Target: a response regulator from Nitrospinaceae.

Target sequence: MTDNRSDGSHKRVLVVDDEDKFRYLAKKNLAMRGFTVDVAEASEEAIAQIYKCNPSVVLLDVMMPGLTGDELVKMITDWRPEIKVIMVTAHLNQEAEEECYRNGAYAYIQKPVDFDKISEMIKEATL

Starting nanobody (VHH) binder: EVQLVESGGGLVQAGGSLRLFCAASGFTISGEFIAWLRQAPGKRREWVALISDGDEPLYADSVKDRFTISRDNAKNTVSLQMNSLKPEDTAIYFCARLAPGEDPLWGQGTQVTVSS

The two are predicted to dock like this:
């Protein structure tokens, strides 16, 4: 029996973040933990990647140029409600957190990220 | 100069219709990701509709089945047909071109006011 992760694993993760270091780190760490990981640096790339890859989970930076993370989370959940969106932020803000949950976010977490904990969270979100 | 200009806003009674236009100058709107967003007084900016580079439309749940986004390459515009308008649709409506690795190009907005 072969591992078919190269054929579109059940646990595809899209990382949306305009910060090059975070995208690279998240892709590397999550791939090491068995996820198939795609990246986007802006909202239109994220939309294109969702079409192409059909991810189960999106890790979404709150603070991005253009469409902000809270705008994009609402767009994703309106469009594809089966996708679980985990918001990631450098700056915790209770009002922003409440808005993200209101917009359909599955979770809201602070950078720097513990990739063991996020991996468990992704597994739980995708059951 | 590269810019987007919105037009078509105005005052309309609830249940009425308006069509907004987003006109591009200095670039070709064909193949661009174009979004409409709106901002009501005292509220956060929220997305309304998007048309992808392949002309696939996406809509916010609050406007689905009432609004239609479309692109007219011959006129270099994207339009938003808004039907069955409600007072909660009152806002400044903005169009934006989204591009990878760049700040969006925003229009200046057009006011839509829906009276009850």
């Amino acid at each position: 029996m072969t591992d078919n992760r190269s054929d579109g694993s059940h646990k595809r993760v899209l990382v949306v973040d305009d910060e090059d270091k975070f995208r690279y780190l998240a892709k590397k760490n999550l791939a090491m933990r068995g996820f198939t990981v795609d990246v986007a640096e802006a909202s239109e790339e994220a939309i294109a990647q969702i079409y192409k890859c059909n991810p189960s989970v999106v890790l979404l930076d709150v603070m991005m140029p253009g469409l902000t993370g809270d705008e994009l989370v609402k767009m994703i959940t309106d469009w594809r409600p089966e996708i679980k969106v985990i918001m990631v932020t450098a700056h915790l803000n209770q009002e922003a957190e409440e808005e993200c949950y209101r917009n359909g976010a599955y979770a809201y977490i602070q950078k720097p990220v513990d990739f063991d904990k996020i991996s468990e969270m992704i597994k739980e979100a995708t059951l | 100069e590269v810019q987007l200009v919105e037009s078509g806003g105005g005052l309309v009674q609830a249940g009425g219709s308006l069509r907004l236009f987003c006109a591009a100058s200095g670039f070709t709107i064909s193949g661009e990701f174009i979004a409409w967003l709106r901002q009501a007084p005292g509220k956060r900016r929220e997305w309304v509709a998007l048309i992808s580079d392949g002309d696939e439309p996406l809509y916010a749940d609050s406007v689905k089945d009432r609004f239609t986004i479309s692109r007219d390459n011959a006129k270099n515009t994207v339009s938003l047909q808004m039907n069955s308008l409600k007072p909660e649709d009152t806002a400044i409506y903005f169009c934006a071109r989204l591009a990878p690795g760049e700040d969006p190009l925003w229009g200046q907005g057009t006011q839509v006011t829906v009276s009850s």

All structures and outcomes here are computed rather than measured, so real binding may differ.

## Round 1

What happens when the binder takes L50->G and Y59->R in CDR2, with D103->E in CDR3?

Prediction: The variant underperforms in silico, and the starting design remains the reference. In that design, binder L50 rests against target M75, while binder Y59 and D103 only graze target D78 and P65, respectively. The variant cannot be placed reliably on the target. Losing the hydrophobic leucine is a plausible cause, but the three substitutions are not separated.

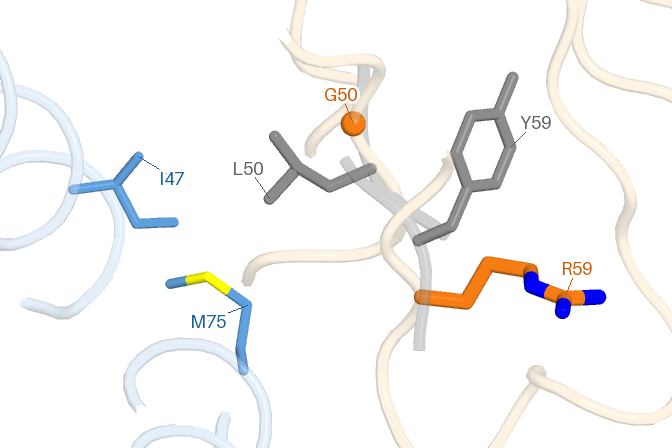
L50->G and Y59->R with target I47 and M75, showing old side chains in gray, new ones in orange and target residues in blue. These views use one predicted model apiece and draw its polar contacts as dashes; the text counts only contacts that most of the models share.

## Round 2

How does S52->T in CDR2 affect the binder?

Prediction: Predicted binding is improved, and T52 enters the reference. Neither serine nor threonine holds a steady contact with the target, but nearby binder L50 now also reaches target I47. The branched threonine may help indirectly by steadying the strand that carries L50.

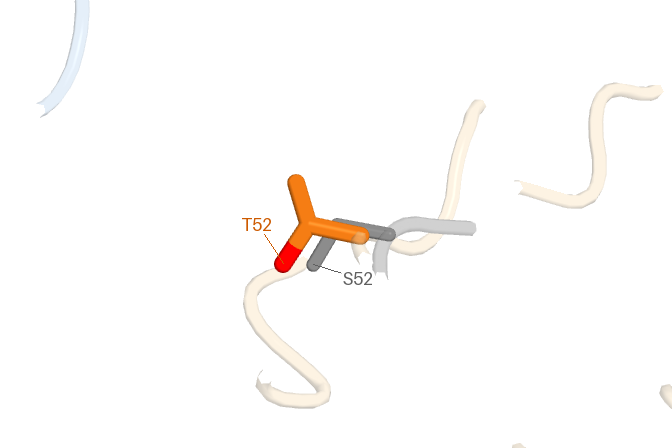
S52->T, with no target residue near enough to be drawn.

## Round 3

What follows from F33->D in CDR1?

Prediction: The calculation strongly disfavors it, so F33 stays. The binder's phenylalanine lies against target E44 and I47, whereas the aspartate variant has no dependable pose. Aspartate probably fails to cover the nonpolar I47, and its negative charge may be repelled by E44.

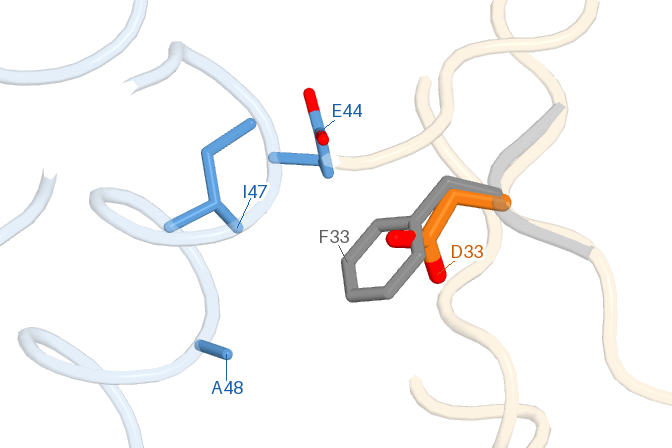
F33->D laid onto the earlier design's pose, with target E44, I47 and A48.

## Round 4

How does the binder fare with L50->P in CDR2?

Prediction: It is a poorer predicted binder, and the reference stands. Binder L50 spans a hydrophobic patch formed by target I47 and M75, and with proline the complex becomes uncertain. Proline has less reach and lacks a backbone NH, so it may both uncover the patch and disturb the strand.

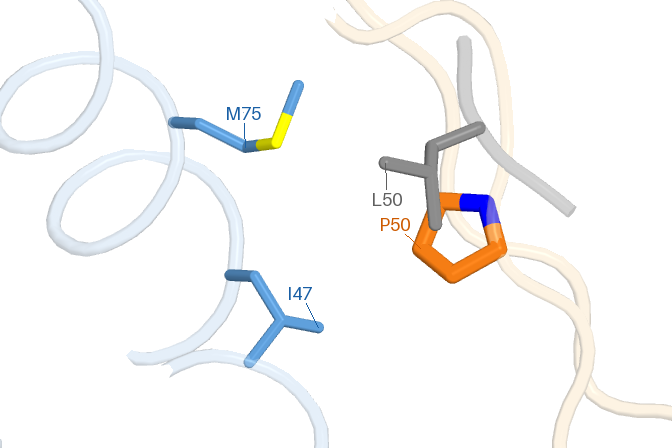
L50->P beside target I47 and M75.

## Round 5

What is the effect of pairing L58->T with Y59->A in CDR2?

Prediction: Predicted binding is reduced, and neither substitution is kept. In the reference, binder L58 leans on target W79 and binder Y59 brushes target D78. No trustworthy pose emerges for the variant. Smaller side chains might give up packing or support for CDR2, but the responsible substitution is unknown.

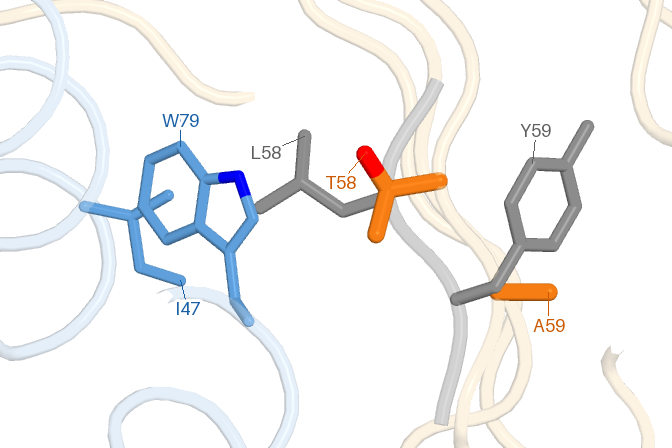
L58->T and Y59->A with target I47 and W79.

## Round 6

What do G54->E in CDR2 and A99->G in CDR3 do together?

Prediction: The pair outperforms the reference by a wide margin in silico, and both are carried forward. Binder position 54 has no steady target contact before or after. Binder A99 skims target E44, and G99 skims both A42 and E44. These light contacts do not explain so large a gain, though moving a glycine from one loop to another may alter their shapes.

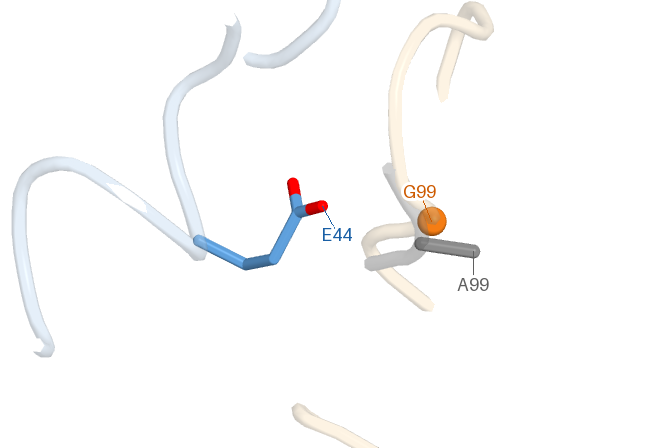
A99->G next to target E44.

## Round 7

How does the binder respond to E56->D in CDR2, with D103->K and P104->I in CDR3?

Prediction: The set is favored by the calculation and becomes the reference. Binder D56 keeps the contact with target Y51, and position 103 has no steady partner either way. Binder P104 meets target G66, while I104 also reaches L67. Meanwhile, binder P100 loses its packing against target E44. Extra hydrophobic cover on L67 could account for the gain, although I104 is not tested alone.

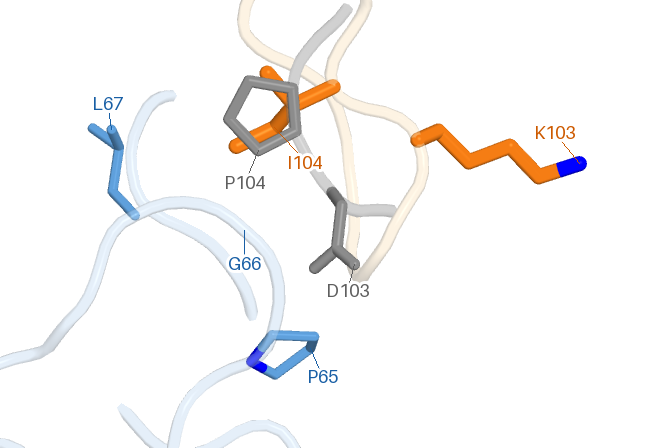
P104->I and D103->K with target P65, G66 and L67.

## Round 8

What comes of introducing two lysines, F33->K and G99->K?

Prediction: Predicted binding is sharply reduced, and both are discarded. In the reference, binder F33 covers target E44 and I47, and binder G99 sits lightly by target A42 and E44. Lysine might seem a match for E44, yet the variant finds no reliable placement. Since variants with either charge at binder position 33 fare badly, loss of the ring is a reasonable suspect, though K99 may contribute.

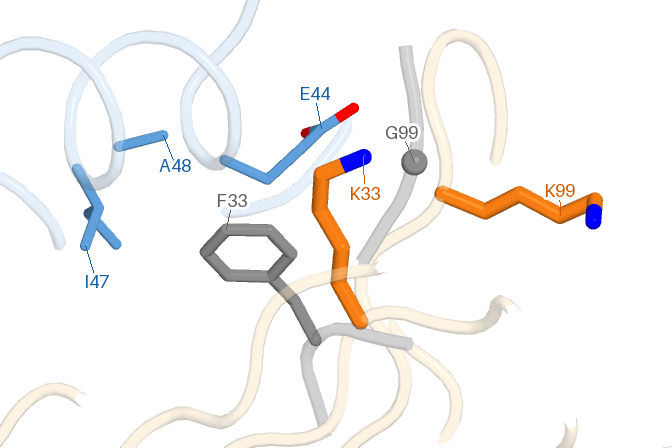
F33->K and G99->K with target E44, I47 and A48.

## Round 9

Where do D56->G in CDR2 and L98->I in CDR3 leave the design?

Prediction: It is a far poorer predicted binder, so the reference holds. Binder G56 gives up the contact with target Y51. Binder L98 sits against target L67, whereas I98 only grazes I47. The pose shifts: binder F33 trades target E44 for Y51 and binder I104 picks up E44, while binder R44 and L50 lose their packing against target E99 and I47, respectively. Loosening both loops may let the binder slide, but the blame cannot be divided.

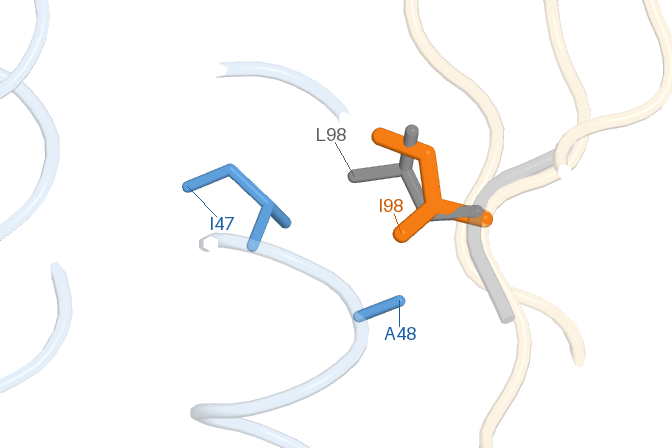
L98->I with target I47 and A48, the old binder laid onto the new pose.

## Round 10

What does P100->L in CDR3 do?

Prediction: It is disfavored by the calculation, and the reference keeps P100. The binder's proline makes only glancing contact with target A42 and E44, while L100 forms a backbone hydrogen bond to E44. The contacts do not explain the decline, and an added hydrogen bond evidently need not improve a design.

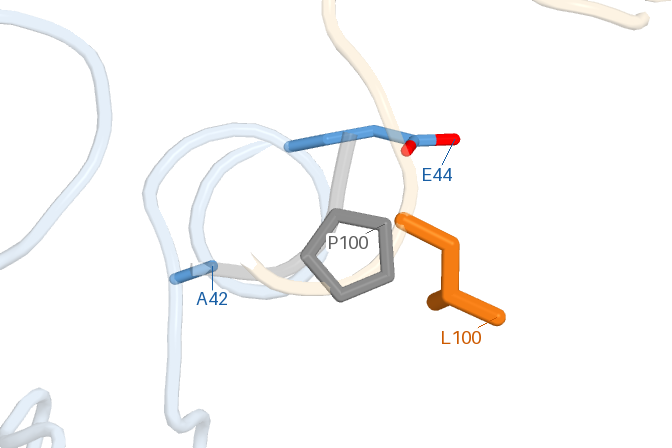
P100->L near target A42 and E44.

## Round 11

How do L98->F and I104->A play out in CDR3?

Prediction: The pair underperforms in silico and is dropped. Binder F98 extends the leucine's contact with target L67 to include I47 and M75. However, A104 merely brushes target G66, where I104 covers G66 and L67, and binder W106 also loses L67. The losses along this target loop may outweigh whatever the larger ring adds.

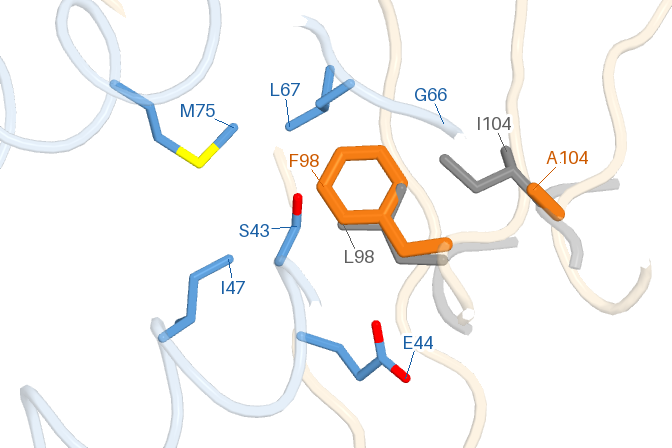
L98->F and I104->A with target residues including I47, G66, L67 and M75.

## Round 12

What results from F33->I in CDR1 with G101->Y in CDR3?

Prediction: Predicted binding is greatly reduced, leaving the reference as it is. The binder adopts a different pose, with I33 against target Y51 and W79, away from the E44 and I47 that F33 covers. Binder G101 lightly touches target A42 and P65, but Y101 has no steady partner. Hydrophobicity alone may be insufficient at position 33, or tyrosine may distort CDR3.

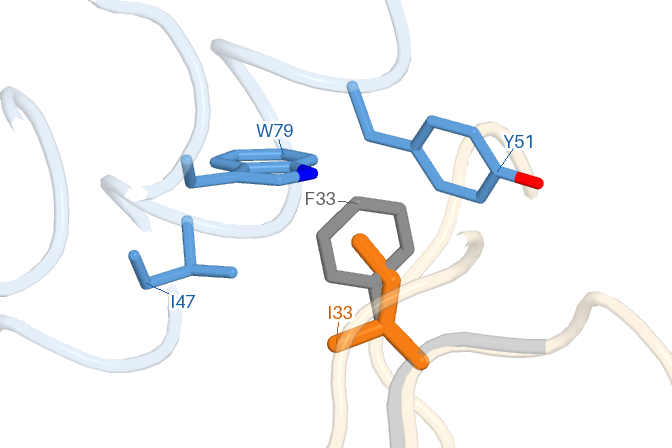
F33->I with target I47, Y51 and W79, the old binder laid onto the new pose.

## Round 13

What happens when L58->G in CDR2 accompanies P100->L?

Prediction: The combination is a better predicted binder and becomes the reference. Binder L58 lies against target Y51 and W79, while G58 hardly reaches W79. The pose shifts, and binder L100 settles along the target helix at E45, A48 and Q49. Binder F33 exchanges target E44 for A48 and Y51, and binder R45 gains a hydrogen bond to the backbone of target G66. Binder R44 loses its packing and salt bridge with target E99.

P100->L alone is disfavored against the same reference, so L58->G makes the difference here. Removing that side chain may permit a pose that suits L100, but its effect without L100 is unknown.

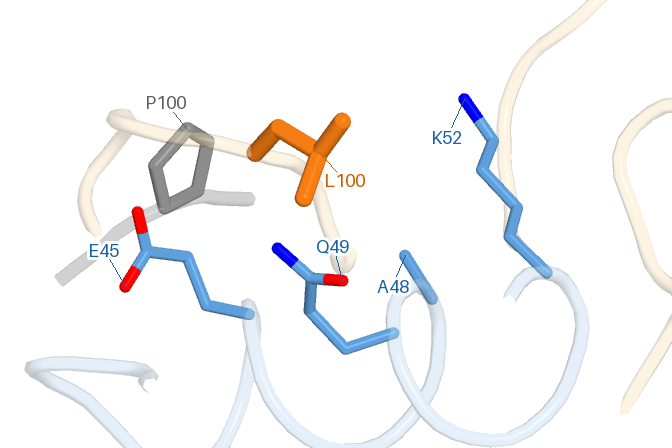
P100->L with target E45, A48, Q49 and K52, the old binder laid onto the new pose.

## Round 14

How does F33->G combine with G101->Y?

Prediction: The variant is heavily disfavored by the calculation and is set aside. Binder F33 covers target I47, A48 and Y51, and binder G101 makes a backbone hydrogen bond to target E45. Neither replacement holds a steady contact. Binder E54 also loses its hydrogen bond to target Y51, and binder L100 and I104 lose target E45 and G66, respectively. The missing ring, a less flexible CDR3, or both could be responsible.

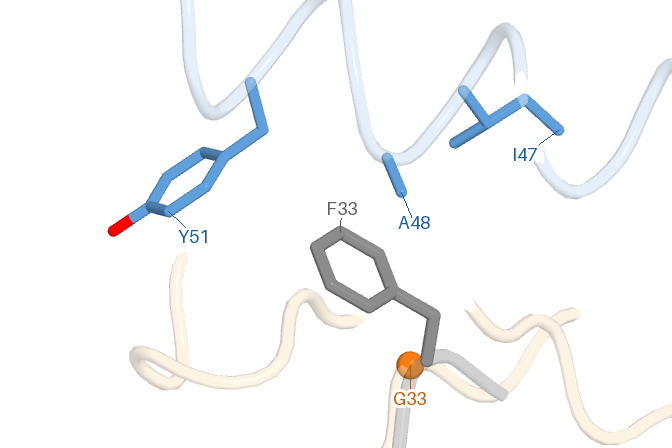
F33->G facing target I47, A48 and Y51.

## Round 15

What is the joint effect of E54->P, L98->F and L100->I?

Prediction: The trio falls far short of the reference in silico, and none is kept. Binder P54 cannot make the glutamate's hydrogen bond to target Y51, and binder I100 retains only A48 of target E45, A48 and Q49. Binder D56 and D61 lose hydrogen bonds to target Y51 and D78, respectively.

There are new contacts too. Binder F98 adds target E44 and L67 to I47, binder L50 reaches target I47, binder T52 meets target W79, and binder D56 forms a salt bridge with target R80. These apparently fail to offset the losses.

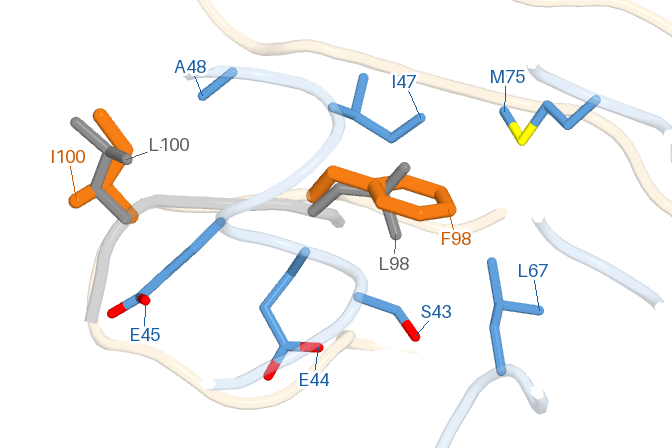
L98->F and L100->I with target residues including E44, I47, A48 and L67.

## What the target wants

The best design is the reference from round 13, a far better predicted binder than the start, with a confidently modelled interface. It carries S52->T, G54->E, E56->D, L58->G, A99->G, P100->L, D103->K and P104->I.

Final sequence: EVQLVESGGGLVQAGGSLRLFCAASGFTISGEFIAWLRQAPGKRREWVALITDEDDPGYADSVKDRFTISRDNAKNTVSLQMNSLKPEDTAIYFCARLGLGEKILWGQGTQVTVSS

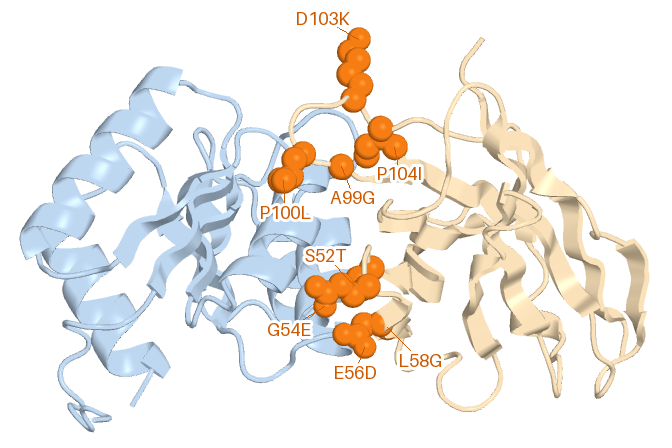
The final complex, with the target in pale blue, the binder in pale orange and side chains that differ from the start as orange spheres.

The predictions favor an aromatic binder F33 over target I47, A48 and Y51, accompanied by aliphatic CDR3 side chains: L98 on target I47, L100 on target E45, A48 and Q49, and I104 on target E44, G66 and L67. L100 is favored only alongside G58. In CDR2, they favor hydrophobic L50 against target W79, with T52 and the hydrogen bond acceptors E54 and D56 around target Y51.

The binder's framework, never varied here, supplies the rest. Its positive R44 and R45 pair with target D70 and E71, its W47 lies across target K74, M75, D78 and W79, and its W106 covers target L67.

The predictions disfavor every tested variant that replaces binder F33, L50, L98 or G101, although only F33->D and L50->P are isolated. They argue against a charge at position 33, proline at 50 and tyrosine at 101, and against judging a substitution by its added contacts alone.